# Mutating a minibinder against a Parcubacteria NADH pyrophosphatase

Target, an NADH pyrophosphatase from the Parcubacteria group: MNKDIRVAVLIEKDGKFLLGQEATKIIYGLWNWQQGKVEEGESIEVAALREVKEETGLDVELIRKLTVLDNPFLGTKETHVFLGKIIGGELNYSTEEILDLQWFTKEQILEMRENLTGPWLLEILDSLQ

Starting design, a 93-residue minibinder: EEEDEGFDEETAEAFDKFLKEVKEKAEENTDEEEFVELIEGYLSKLSEEEIEFILREVRRKIERTKDSNVLQMLYYIRAMLKNALRERREEEQ

The site spanned the target's loops around I26, F73 and E114 and the helix carrying P119 and W120. The binder faced it mainly with helix 4, flanked by helices 2 and 3. All structures and binding effects described here were computed, not measured. Each candidate was made from, and compared with, the best design so far, called the working design.

## 1. Y75R+Y76L+R78Y

On binder helix 4, Y75 lay against target T117, G118 and P119, Y76 against target I26, I27, F73 and L74, and R78 against target E114. Predicted status of this candidate: affinity greatly diminished versus the working design.

No reliable pose emerged. Removing both central aromatic rings and a positive charge may have been too much at once.

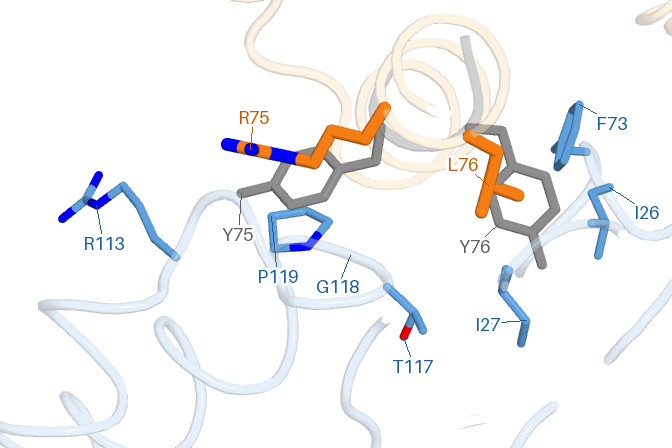
Binder Y76L and Y75R near target I26, F73, T117 and P119, with old side chains gray, new ones orange and target residues blue. These views use one predicted model apiece and draw its polar contacts as dashes; the text goes by what most predictions agree on, which may be fewer bonds.

## 2. R59S+R78A

Binder R59, on helix 3, formed a salt bridge with target E114, which binder R78 also touched. On evaluation, R59S+R78A was a looser predicted binder than the working design.

Binder S59 only grazed target E114, A78 had no lasting contact, and K82 lost its own bridge to that glutamate. The acidic side chain was probably left short of positive partners.

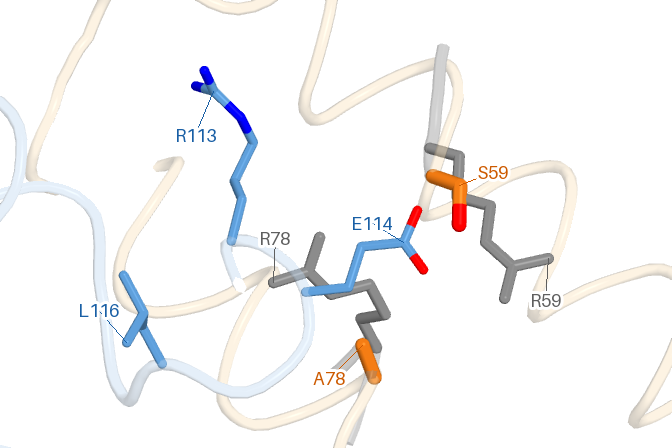
Binder R78A and R59S near target R113, E114 and L116.

## 3. Y75H+R78A

Binder Y75 covered target T117 through P119, and binder R78 leaned on target E114. With these mutations, the binder was expected to bind about equally well, and neither was kept.

Binder H75 hydrogen-bonded to the target L116 backbone but left P119, while A78 made no steady contact. Binder Y76 reached target T117 as binder Q72 lost its bond there. Gains and losses may have cancelled. R78A was tolerable here, pointing to R59S as the likelier liability in candidate 2.

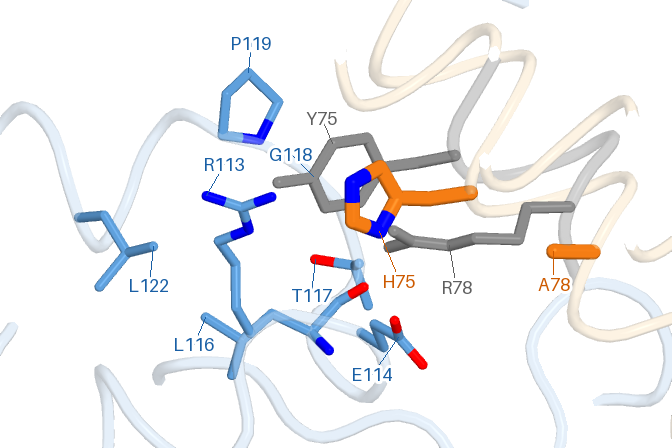
Binder Y75H and R78A near target E114, L116, T117 and P119.

## 4. R59Y+M73V

Binder R59 paired with target E114, and binder M73, on helix 4, touched target F73. The R59Y+M73V change hurt predicted binding.

Binder V73 kept its contact, while Y59 offered target E114 a hydrogen bond in place of the salt bridge. Binder T30 gained a backbone bond to target G75, but binder E32 and F35 left target I26. As with serine, losing the charge at 59 was a plausible cost.

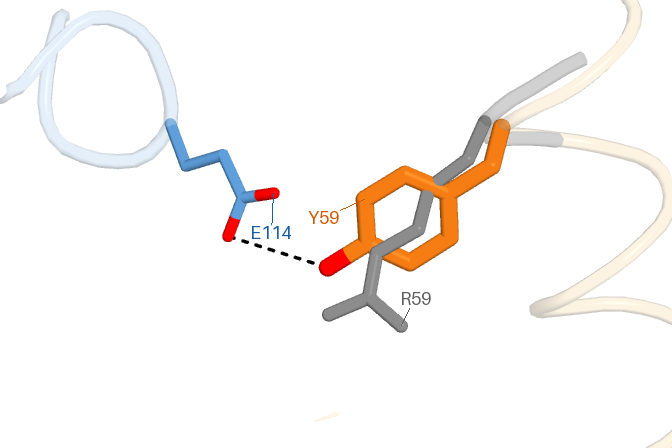
Binder R59Y beside target E114.

## 5. E32G+F35L+A79L

On binder helix 2, E32 touched target I26, and F35 nestled among target I26, F73 and L74. Binder A79, on helix 4, met target L30. Within the binder, these mutations sharply decreased modelled affinity.

The complex could not be placed with confidence. Glycine can weaken a helix, leucine might have underfilled position 35, and a bulkier residue 79 might have clashed, but these possibilities were not separated.

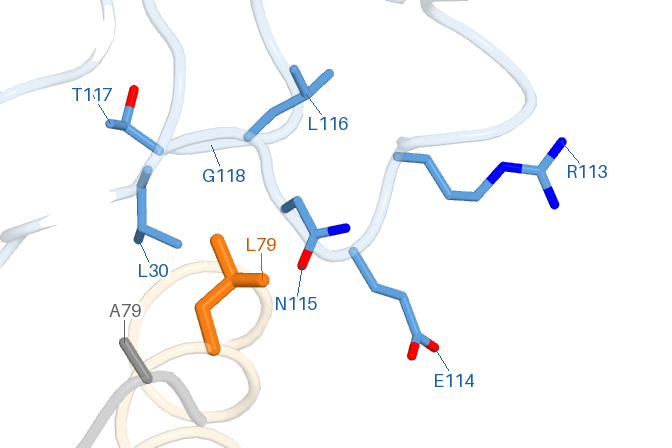
Binder A79L near target L30, N115 and T117.

## 6. L71E+R78E

Binder L71, on helix 4, rested on target P119, and binder R78 on target E114. Predicted binding strength for this variant seemed far lower than for the working design.

There was no trustworthy pose to inspect. One new carboxylate would have faced a nonpolar proline and the other a glutamate, both probably unfavorable pairings.

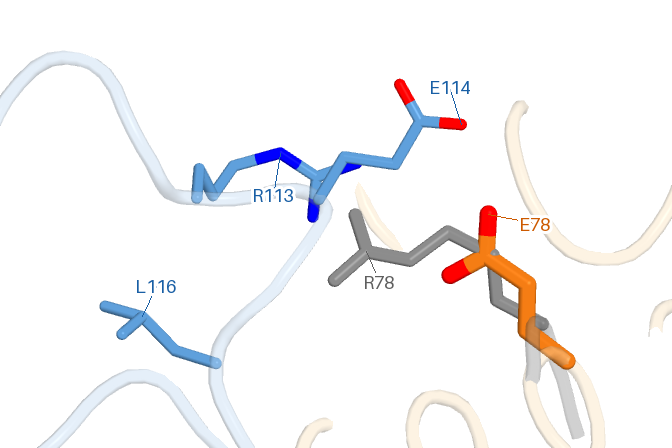
Binder R78E near target R113, E114 and L116.

## 7. Q72E+Y75W

Binder Q72, on helix 4, touched target F73 and hydrogen-bonded to the target T117 backbone, while binder Y75 covered target T117 through P119. Predicted status: affinity roughly retained, leaving the working design unchanged.

Binder W75 spread to target R113, L116 and L122, and binder E72 traded the backbone bond for one to target W120. Binder R78 gained a bridge to target E114, but binder F35 and Y76 lost target I26 and I27, respectively. Those losses may have offset the larger ring's reach.

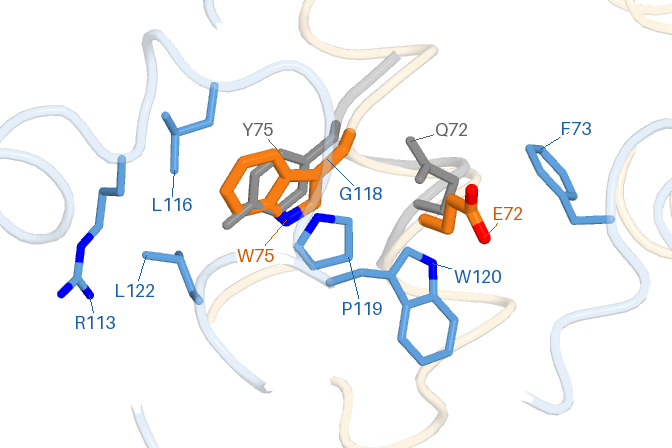
Binder Y75W and Q72E near target F73, L116, P119, W120 and L122.

## 8. S68R+M80H

Toward opposite ends of binder helix 4, S68 touched target W120 and M80 touched target I26. Evaluation gave a tighter predicted binder, which became the working design.

Binder R68 stayed against target W120 and reached E123 with a salt bridge, while binder H80 hydrogen-bonded to the target I26 backbone. Binder T30 also met target L74 and G75, and binder R78 bridged to target E114. Polar anchors at both ends may have steadied the helix, though neither mutation was tested alone.

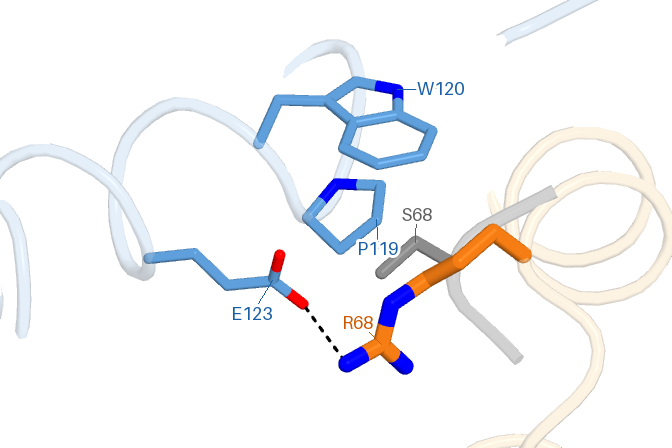
Binder S68R near target P119, W120 and E123.

## 9. A26V+Y75W

Binder A26, in a loop, touched target F73, and binder Y75 now rested on target G118 and P119. With these mutations, the binder was expected to bind better, and both were carried forward.

Binder V26 extended to target L74, although binder T30 left target G75. Binder W75 kept the tyrosine's contacts and hydrogen-bonded to the target L116 backbone, as histidine had. A ring NH seemed to suit that spot, but Y75W had brought no net gain in candidate 7, so valine or the changed context may have mattered.

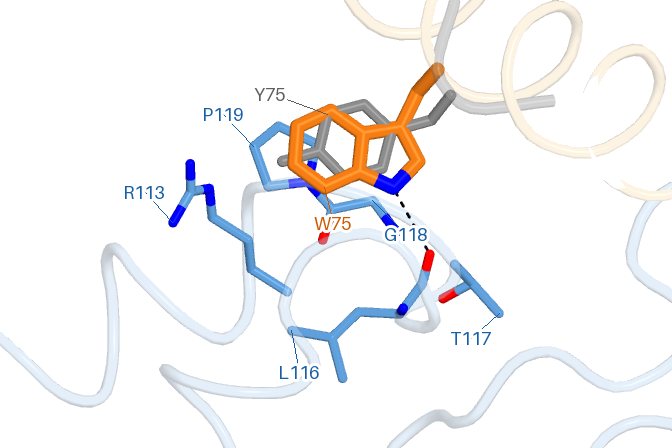
Binder Y75W near target L116, G118 and P119.

## 10. D31Y+F35E+K82H

Binder loop residue D31 brushed target M1 and L74, and binder F35 sat among target I26, F73 and L74. Binder K82, on helix 4, bridged to target E114 and hydrogen-bonded to N115. The change hurt predicted binding severely.

The pose shifted, with binder Y31 meeting target N2. Binder E35 bonded to the target L74 backbone but lost I26, and binder H82 held no stable contact. Putting a charge in a hydrophobic cluster and removing a salt bridge probably both contributed.

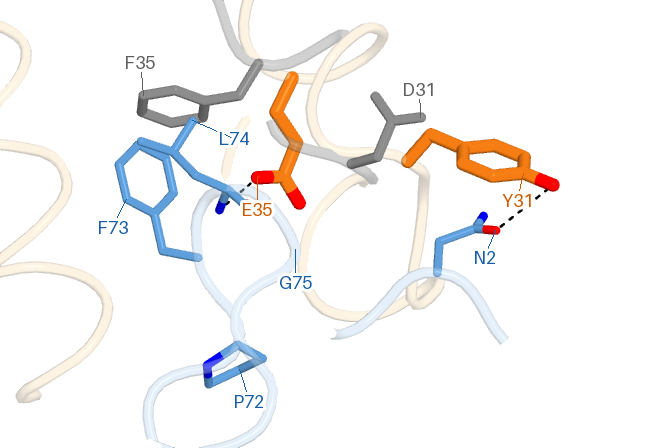
Binder F35E and D31Y near target N2, F73 and L74, with the old binder laid onto the new pose.

## 11. F35Y+L71I

Binder F35 contacted target I26, F73 and L74, while binder L71 now spanned target P119 and W120. These mutations greatly decreased the binder's computed affinity.

Binder Y35 lost target L74, and binder I71 lost target W120. An added hydroxyl and an earlier branch point may have spoiled closely fitted surfaces, although such modest contact losses did not fully explain the drop.

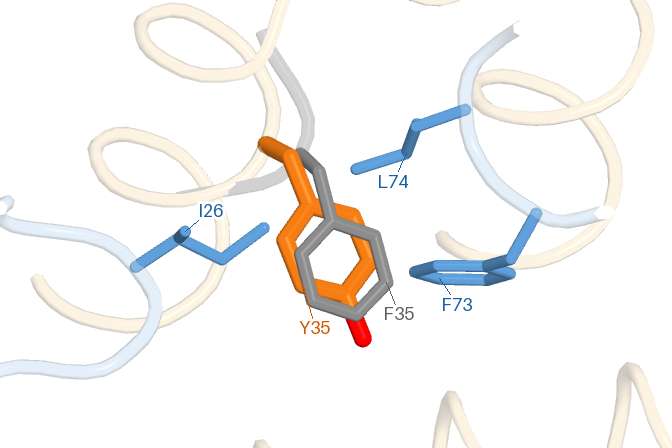
Binder F35Y among target I26, F73 and L74.

## 12. E27D+Y76I+A79G

Binder loop residue E27 had no steady target partner. Binder Y76 touched target I26, I27 and F73, and binder A79 touched target L30. Predicted binding strength seemed higher, and this candidate became the working design.

Binder I76 retained target I26 and F73, while binder D27 and G79 only skimmed target L74 and L30, respectively. Binder W75 gained target L122 and binder N83 bonded to the target Y28 backbone, though binder V26 lost target F73 and L74. Smaller side chains may have let helix 4 settle closer. Tyrosine at 76 was thus dispensable, so Y76L had not necessarily caused candidate 1's drop.

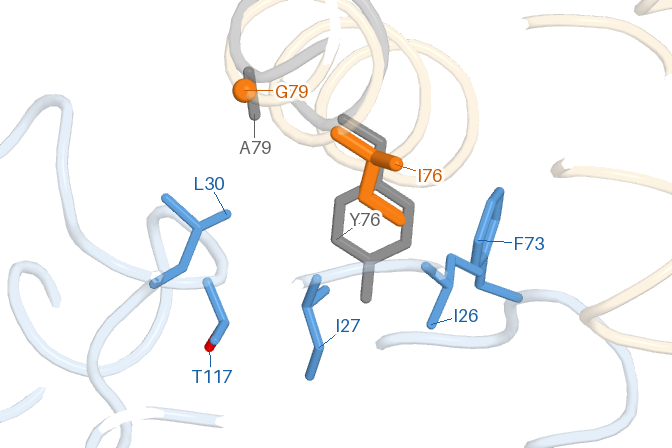
Binder Y76I and A79G near target I26, I27, L30 and F73.

## 13. E3L+E49R

Neither binder E3, near the N terminus, nor E49, on helix 3, had a lasting target contact. Predicted status: affinity essentially retained, and the mutations were not adopted.

Both replacements also stayed clear of the target, which probably explained the indifference.

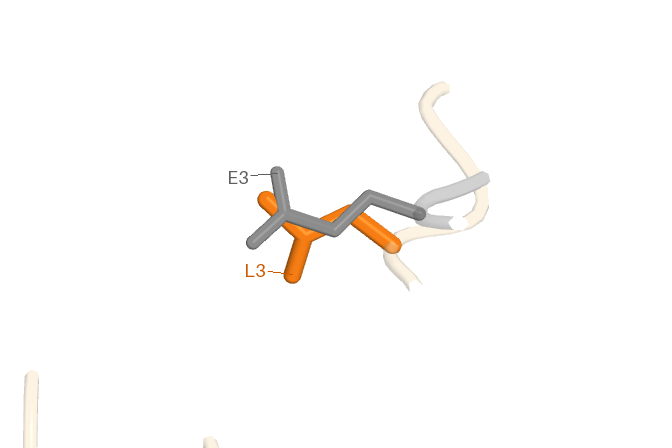
Binder E3L, with no target residue close enough to draw.

## 14. R68F+R78Y

Binder R68 lay on target W120, bridged to E123 and bonded to the D70 backbone. Binder R78 bridged to target E114. Evaluation gave a much looser predicted binder than the working design.

Binder F68 hardly reached target D70 or W120, and binder Y78 made a hydrogen bond instead of a salt bridge. Binder Q72 lost its bond to target W120, and binder W75 left target L122. Since R78A had once been tolerated, R68F was the stronger suspect, though not an isolated one.

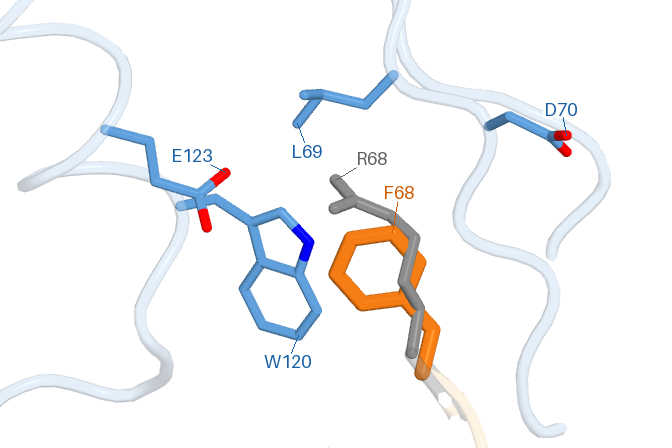
Binder R68F near target D70, W120 and E123.

## 15. N69S+K82R

Binder N69, on helix 4, lightly touched target P72 and F73, while binder K82 engaged target E114 and N115. With these mutations, the binder was expected to bind about as well, so the working design stood.

Binder S69 bonded to the target P72 backbone. Binder R82 preserved lysine's interactions and added a bond to the target E114 backbone. Either positive side chain appeared adequate there.

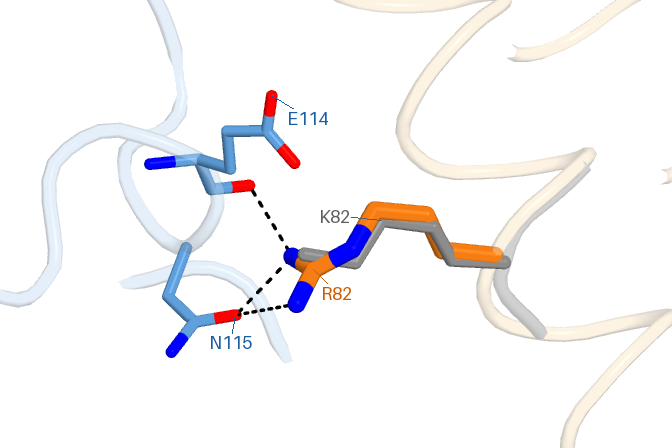
Binder K82R beside target E114 and N115.

## 16. A14G+N69S

Binder A14, on helix 1, had no regular target contact, and binder N69 skirted target P72 and F73. The change was about neutral for predicted binding and was not kept.

Binder G14 remained off the interface. Binder S69 again bonded to the target P72 backbone, perhaps at too exposed a spot to help.

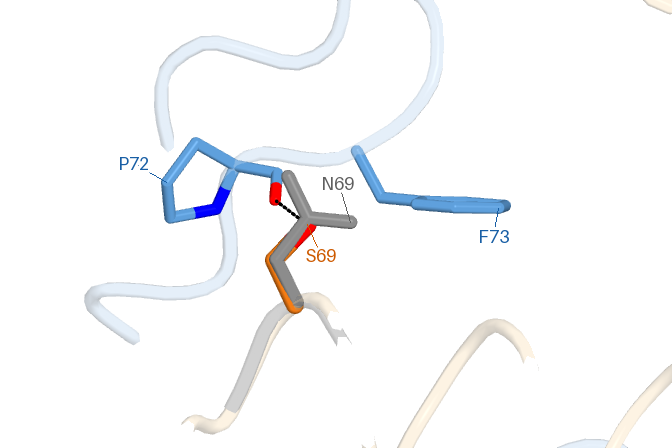
Binder N69S beside target P72 and F73.

## 17. F7E+R56Q+N69S

Binder F7, on helix 1, and R56, on helix 3, lacked steady target contacts, while binder N69 grazed target P72 and F73. These mutations did not appreciably alter modelled affinity and were left out.

Binder E7 and Q56 found no partners, and S69 lacked its earlier hydrogen bond, suggesting that the bond was marginal.

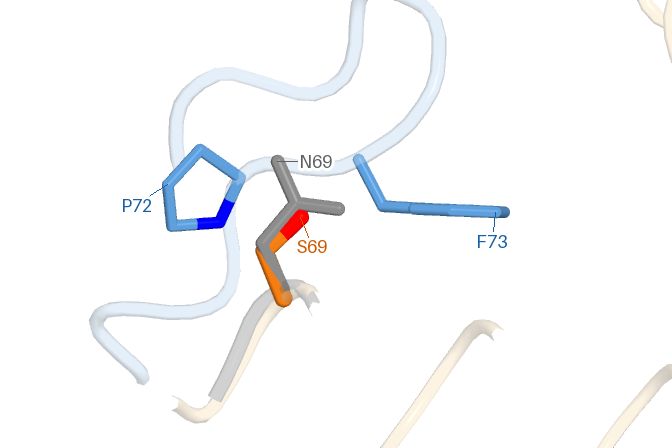
Binder N69S near target P72 and F73.

## The final design

Candidate 12 was the best overall, carrying A26V+E27D+S68R+Y75W+Y76I+A79G+M80H. It had a confidently modelled interface and was predicted to bind far better than the starting design.

Final sequence: EEEDEGFDEETAEAFDKFLKEVKEKVDENTDEEEFVELIEGYLSKLSEEEIEFILREVRRKIERTKDRNVLQMLWIIRGHLKNALRERREEEQ

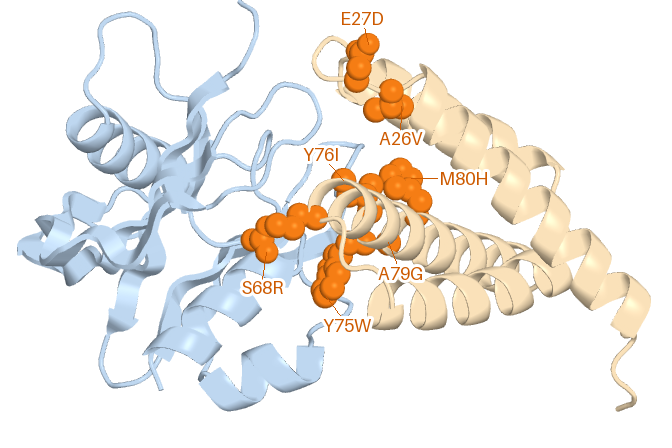
The final complex, with the target pale blue, the binder pale orange and side chains that differ from the start as orange spheres.

## What this target wants

The predictions favored nonpolar side chains over the target's I26, F73 and L74 patch, with phenylalanine at binder 35 and isoleucine sufficient at 76. Around target P119, they favored leucine at binder 71 and a ring at 75, where tryptophan also bonded to the target L116 backbone.

Positive charges suited the acidic edges: binder R59, K or R at 82 and, less critically, R78 around target E114, plus binder R68 toward target E123. Binder Q72, H80 and N83 supplied backbone hydrogen bonds, and a small residue at 79 fitted opposite target L30.

The predictions disfavored candidates that replaced binder F35 or L71, even conservatively, removed the arginine at 59 or 68, or put an acid opposite target E114. Changing binder 69 or positions away from the interface offered little. Because mutations always came in groups, each single-position preference remained an inference.